User: The target is a DUF2239 domain-containing protein from Alphaproteobacteria.

Target sequence: MPTYTAFIQDMWIATGSRDEIVATLRTVPPPPRASDLLVFDDASGRQIDFDLRESGEEADAPRPRGRPSLGVVAREVTLLPRHWDWLAAQPGGASAVLRRLVDEARKRDGSGRAGKDAAYHFLSAIAGDRPRFEEATRALYADDRDRFAALMADWPVGIRNHALALAFGGEAA

Starting minibinder sequence: MKLITREELEELIEELKEKGVKFTERTLLNLDANVEEATEIGQILIYHTIANAIPDEELREAFKKKFEKLMQ

In silico complex, binder last:
């Protein structure tokens, strides 16, 4: 499920669905200027346009719902009977659930690279003029979490912590 | 309004974990950022972030009451 992250100036306000972002923004004072609110797509780390009063799709915004979907390809797989029973009982049926589970596993396995790219785009947009930004970028792509965090030690903590979450954060149990 | 300290937040998180609440690393990093901000806005965000992480309604309401009392 796609998530977005909202910042007001240098402060990490919320991460979640569009509806969750709107709900959280209503709990805090509005930003002094509209340009002080920045919203990012967590999958890419890129800034997006976001309507605070409406969580529906924007009519004038580009509305690619991600990249064009390729059609499905049928292949035969063998699972245990209890696996098929469980899959068939899920909303959307077995094929949809399997696609979702595979996508989640791929995201977990590839989050090192995809997450680093997202962190880079996020930092480029919100922290590109900070001291040692280029060093931090090199540490990010060297997979050096400790050095990456240390290079951002004097940056606003919300920016540092969100970048860490994008690049190195995983699901916790 | 009294601002929650890092020590108080850490104790609260551990208590909730003992009661079965699960916190993702992203959520913990967000809570860390907001307690470090040490502002009234950060505290509002801590309150809502933790409340939203508690699926059990009775536990969530108990948390809300405890948090509001701590901040008086």
């Amino acid at each position: 499920m796609p998530t977005y992250t909202a910042f007001i100036q240098d402060m990490w306000i919320a991460t979640g669905s569009r509806d969750e972002i709107v709900a959280t923004l209503r709990t805090v004072p509005p930003p002094p200027r509209a340009s002080d609110l920045l919203v990012f797509d967590d999958a890419s780390g890129r800034q997006i346009d976001f309507d605070l009063r409406e969580s529906g799709e924007e009519a004038d915004a580009p509305r690619p719902r991600g990249r064009p979907s390729l059609g499905v390809v049928a292949r035969e797989v063998t699972l245990l009977p209890r696996h098929w029973d469980w899959l068939a009982a899920q909303p959307g049926g077995a094929s949809a659930v399997l696609r979702r589970l595979v996508d989640e596993a791929r995201k977990r396995d590839g989050s090192g690279r995809a997450g680093k790219d997202a962190a880079y785009h996020f930092l480029s947009a919100i922290a590109g003029d900070r001291p040692r930004f280029e060093e931090a970028t090199r540490a990010l792509y060297a997979d050096d979490r400790d050095r990456f965090a240390a290079l951002m030690a004097d940056w606003p903590v919300g920016i540092r912590n969100h970048a860490l979450a994008l690049a190195f954060g995983g699901e916790a149990a | 309004m009294k601002l929650i300290t890092r020590e108080e937040l850490e104790e609260l998180i551990e208590e909730l974990k003992e009661k079965g609440v699960k916190f993702t690393e992203r959520t913990l990093l967000n809570l860390d950022a907001n307690v470090e901000e040490a502002t009234e806005i950060g505290q509002i965000l801590i309150y809502h972030t933790i409340a939203n992480a508690i699926p059990d309604e009775e536990l969530r309401e108990a948390f809300k009451k405890k948090f509001e009392k701590l901040m008086q």

Every verdict on binding here comes from a computed assessment of a modelled interface, so neither structures nor outcomes are measured.

How does the binder substitution L29->K fare?

Advisor: L29->K ranks far worse than the starting design. Binder L29, in helix 2, rests against target W12, N161, L164 and A165 and makes a backbone hydrogen bond to N161. With lysine there, the binder cannot be placed reliably, probably because a charged group suits this largely nonpolar patch poorly.

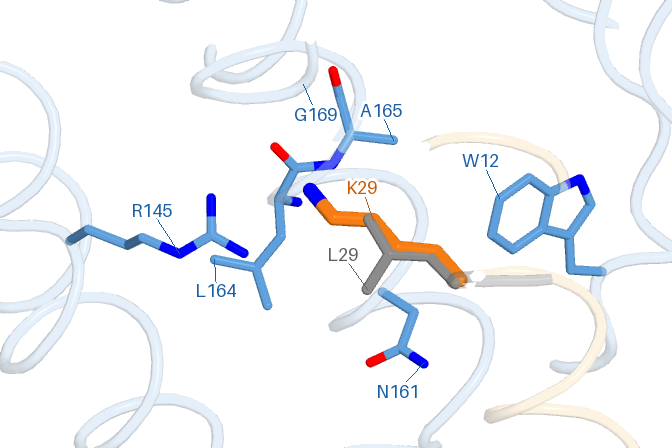
Binder L29->K with target W12, N161, L164 and A165, showing the old side chain in gray, the new one in orange and target residues in blue. Only one of the repeated predictions is pictured each time, with dashes for its possible hydrogen bonds; the description keeps to bonds found in a majority of the models.

User: What about E37->K?

Advisor: E37->K is a large predicted loss. Binder E37, in helix 2, lies against target M11 and V157, and the mutant has no trustworthy modelled arrangement. Charge reversal may be responsible, but the glutamate has no salt bridge to the target, so the contacts leave the cause open.

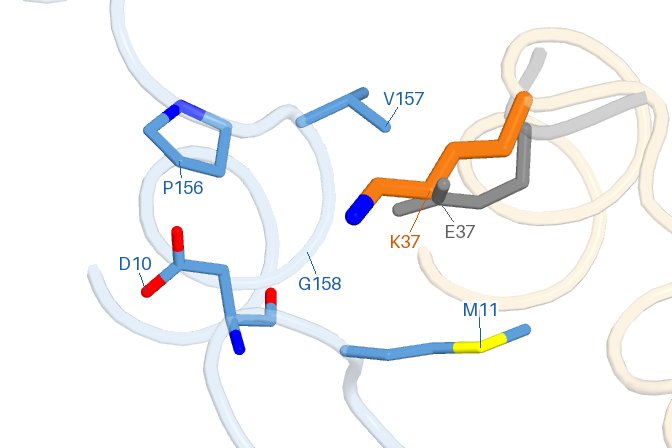
Binder E37->K beside target D10, M11 and V157.

User: What happens with D32->L?

Advisor: This mutant also ranks much lower. Binder D32, in helix 2, forms a hydrogen bond with target N161. Leucine is similar in size but has no side-chain atom that can accept such a bond, which may be why the prediction no longer settles on a clear complex.

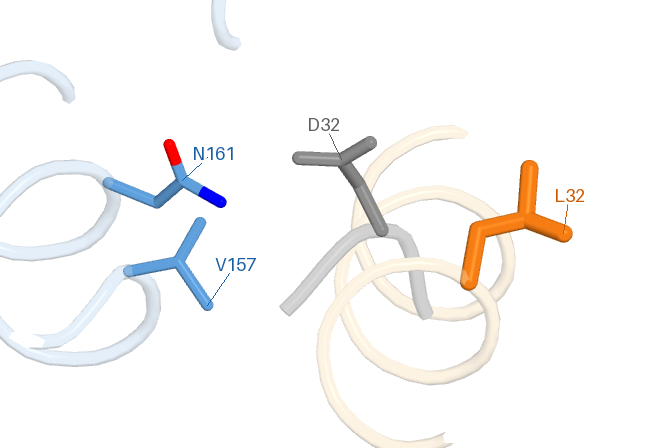
Binder D32->L with target V157 and N161.

User: And K69->R?

Advisor: K69->R leaves the ranking essentially unchanged. Binder position 69 is in helix 4, and neither positively charged side chain keeps in contact with the target. The starting design remains the best design so far.

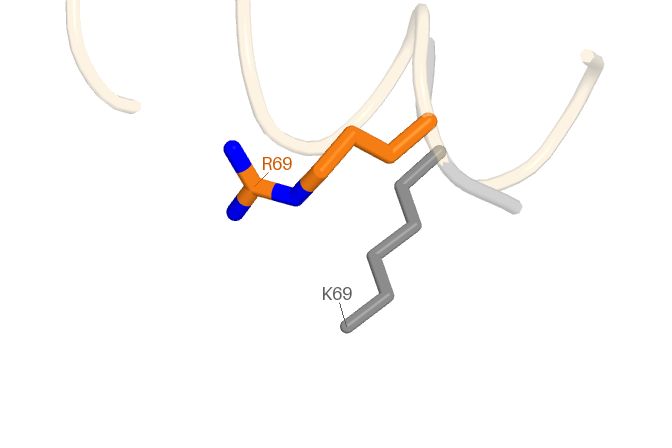
Binder K69->R, with no target residue near enough to show.

User: How does N34->E do?

Advisor: It ranks far worse. Binder N34, in helix 2, only grazes target M11 and W12, yet with glutamate the binder's placement becomes uncertain. Such light contacts do not explain so large an effect, though a longer, charged side chain may be hard to fit beside these nonpolar residues.

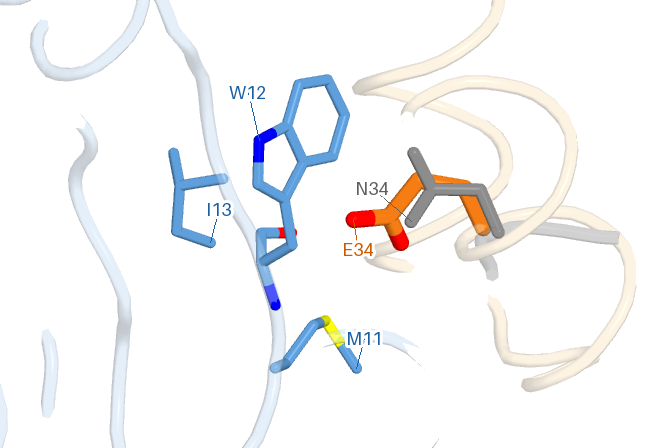
Binder N34->E near target M11, W12 and I13.

User: What does D32->E do?

Advisor: D32->E ranks about level with the best design so far and is not carried forward. Binder E32 makes a hydrogen bond to target N161, just as the aspartate does. Set beside the leucine mutant, this suggests that an acceptor able to reach N161 matters more than the exact side chain carrying it.

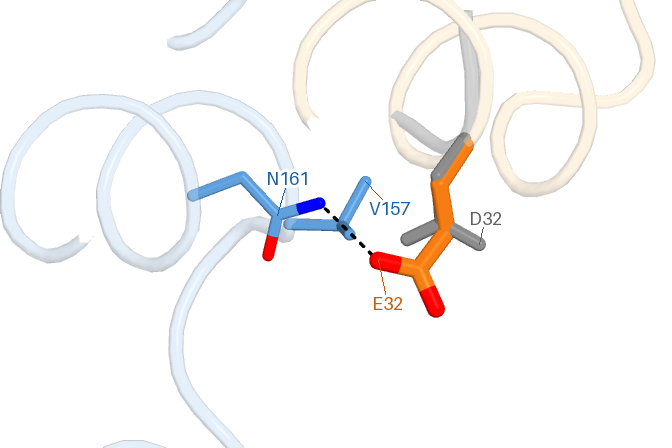
Binder D32->E with target V157 and N161.

User: How about L45->W?

Advisor: L45->W brings a large predicted loss. Binder L45, in helix 3, touches target I13 and V28. Tryptophan spreads across target I13, A14, T15 and T24 and hydrogen-bonds to the I13 backbone. Meanwhile, binder R26 loses its hydrogen bond to target T3 and its packing against W12 and T15. The bulky ring seems to make its own contacts at the expense of those from helix 2.

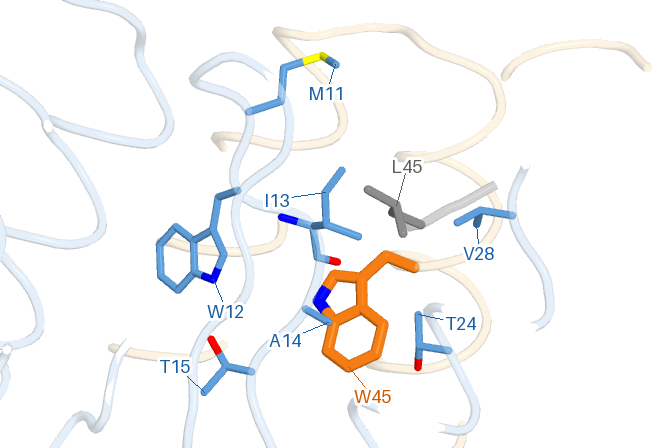
Binder L45->W among target I13, A14, T15, T24 and V28.

User: What is the result for R26->L?

Advisor: The mutant ranks worse. Binder R26, in helix 2, forms a salt bridge with target D42, hydrogen-bonds to T3 and lies along W12, T15 and A165. Leucine retains only the contacts with target W12 and T15. Binder E25 also loses its salt bridge to target R145, and binder L29 parts from target L164. Arginine probably suits this spot because it pairs a long nonpolar stem with a charged tip, and leucine can imitate only the stem.

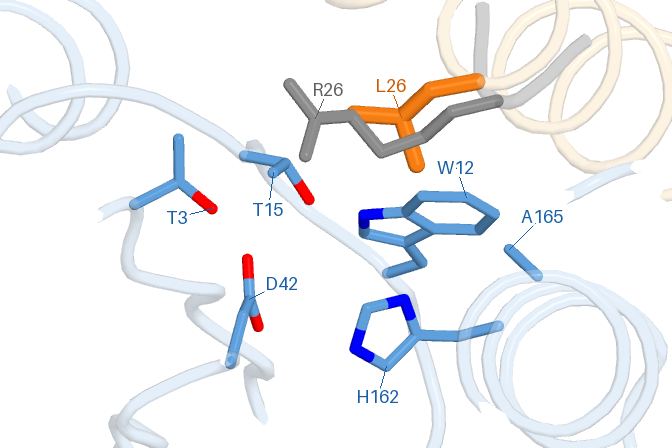
Binder R26->L with target T3, W12, T15, D42 and A165.

User: And L45->A?

Advisor: L45->A ranks better and becomes the best design so far. At this helix 3 position, alanine keeps the contact with target I13 and gives up V28. Binder N30 and N34 gain hydrogen bonds to the backbone of target W12, and binder I41 now reaches target I13, although binder L29 and H48 lose touch with target L164 and T27, respectively. A small side chain plausibly lets the helices settle against the target strand, which also fits the result with tryptophan.

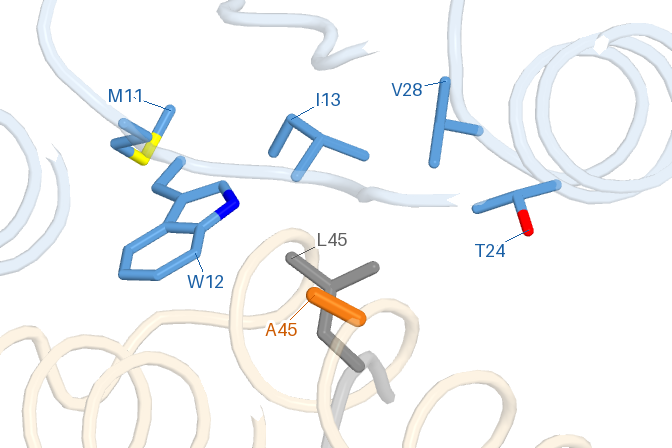
Binder L45->A beside target W12, I13 and V28.

User: With A45 carried forward, how does L29->V fare?

Advisor: L29->V ranks far lower. Valine keeps the contact with target W12 and the backbone hydrogen bond to N161, but no longer packs against N161 or A165. The salt bridge from binder E25 to target R145 disappears too. Together with the lysine mutant, this suggests that the site needs both nonpolar character and leucine's reach. Valine is also less favorable in a helix.

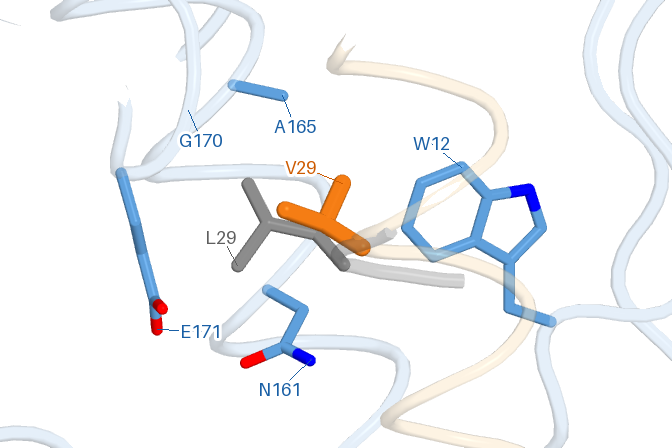
Binder L29->V with target W12, N161 and A165.

User: What about D32->S?

Advisor: The predicted loss is large. Binder D32 bonds to target N161, whereas serine makes no lasting contact with the target. Binder R26 and N52 also come away from target A165 and E20, respectively. Serine is polar but probably too short, and of the residues tried here, only aspartate and glutamate preserve the ranking.

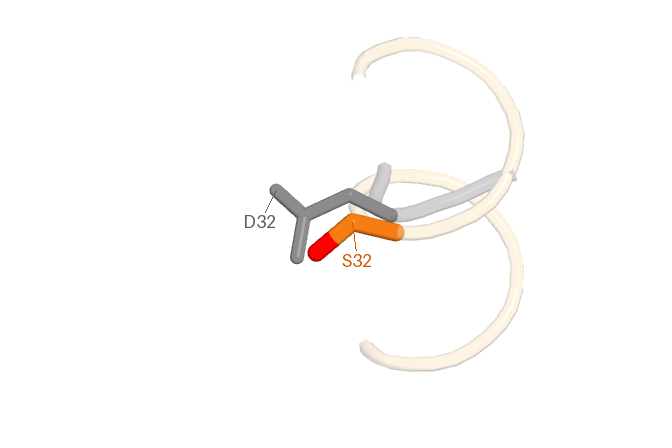
Binder D32->S, with the old and new side chains overlaid.

User: What happens with A33->N?

Advisor: A33->N ranks much worse. Binder A33, in helix 2, sits against target V157 and N161, and the mutant yields no dependable model of the complex. The likely reason is that a space suited to a methyl group cannot take a larger, polar amide.

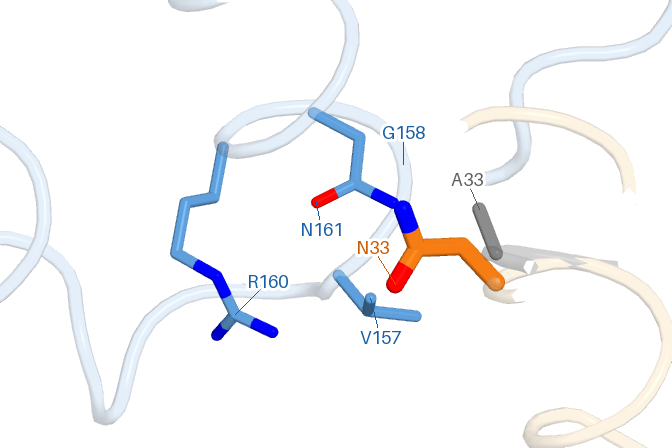
Binder A33->N near target V157, G158, R160 and N161.

User: How does T49->A do?

Advisor: It makes no real difference to the ranking, so the threonine stays. Binder T49, in helix 3, merely brushes target I13, and alanine has no consistent contact. Binder T39 picks up a contact with target M11, without evident benefit.

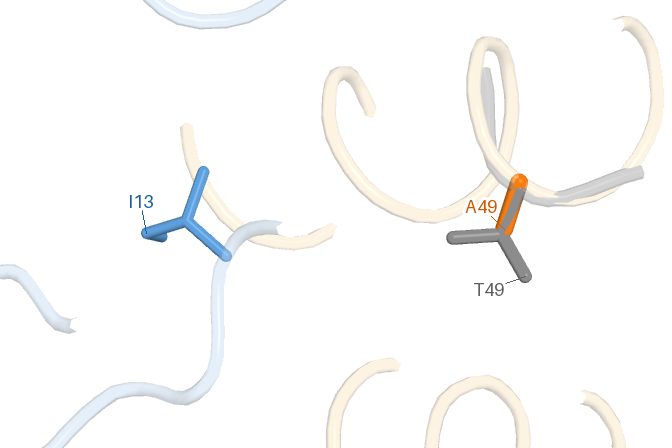
Binder T49->A beside target I13.

User: And I44->H?

Advisor: I44->H ranks lower. Binder I44, in helix 3, leans on target T27 and V28, while histidine keeps only V28. New contacts from binder T39 to target M11 and from binder H48 to target T27 do not make up the difference. A branched nonpolar side chain probably matches the methyl groups of this target surface better than a flat, polar ring does.

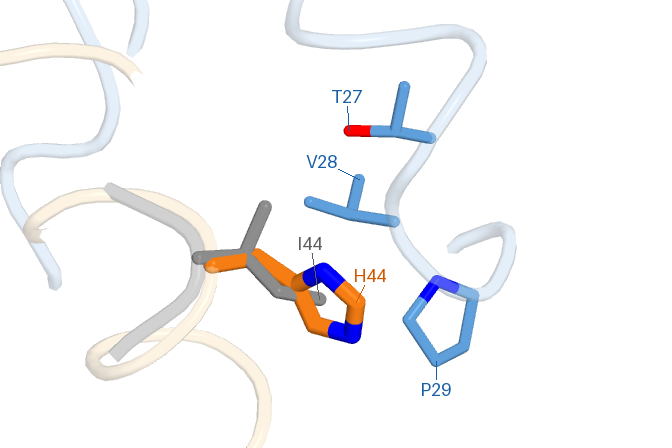
Binder I44->H with target T27, V28 and P29.

User: What does N30->Q do?

Advisor: N30->Q is a predicted gain and is kept. Binder N30, in helix 2, lies against target W12 and hydrogen-bonds to its backbone. Glutamine preserves the packing but bonds to the backbone of target I13 instead. Its extra methylene may let the amide meet the strand with better geometry, while binder N34 continues to bond to the backbone of target W12.

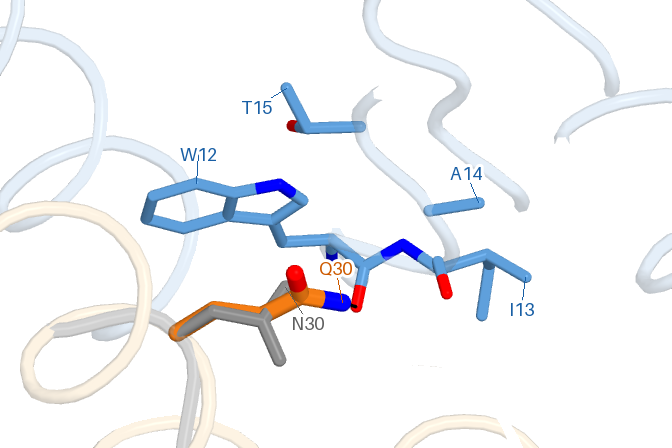
Binder N30->Q alongside target W12, I13, A14 and T15.

User: Which design comes out on top?

Advisor: The overall best combines L45->A and N30->Q. It ranks far better than the starting design, and its interface is predicted with confidence.

Final sequence: MKLITREELEELIEELKEKGVKFTERTLLQLDANVEEATEIGQIAIYHTIANAIPDEELREAFKKKFEKLMQ

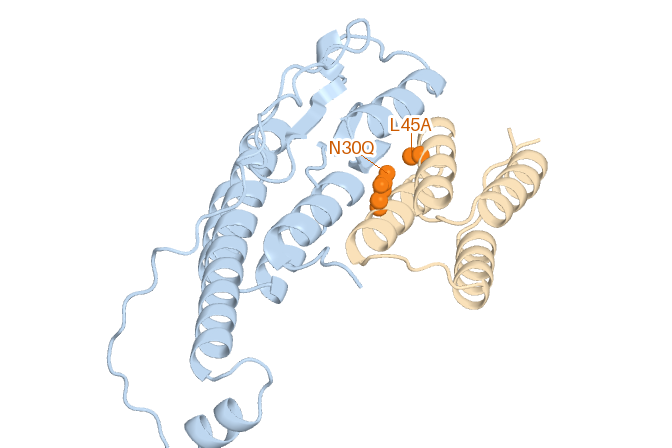
The whole final complex, with the target in pale blue, the binder in pale orange and the substituted binder side chains Q30 and A45 as orange spheres.

User: What does this target want from a binder?

Advisor: The predictions favor an interface carried by binder helices 2 and 3. In helix 2, they favor arginine at 26 to reach target D42 and T3, leucine at 29 against target W12 and A165, and a carboxylate at 32 to bond with target N161. They also favor a small residue at 33 and keeping glutamate at 37, beside target M11 and V157. Neutral amides suit the backbone of the target strand, with binder Q30 bonding to target I13 and binder N34 to target W12.

In helix 3, the predictions favor nonpolar isoleucine at 44 against target T27 and V28, and a small alanine at 45 against target I13. Binder E25, E36, I41, H48 and N52 also contact the target in the model, but no mutant tests their preferences. The substitutions tried at binder positions 49 and 69 matter little.

The predictions disfavor lysine at binder positions 29 and 37, glutamate at 34, a shorter side chain at 29, histidine at 44, removal of the charged groups at 26 and 32, and added bulk at 33 or 45. A substitution is best judged by what it does to the whole modelled interface, since a large side chain can gain contacts while its neighbors lose theirs.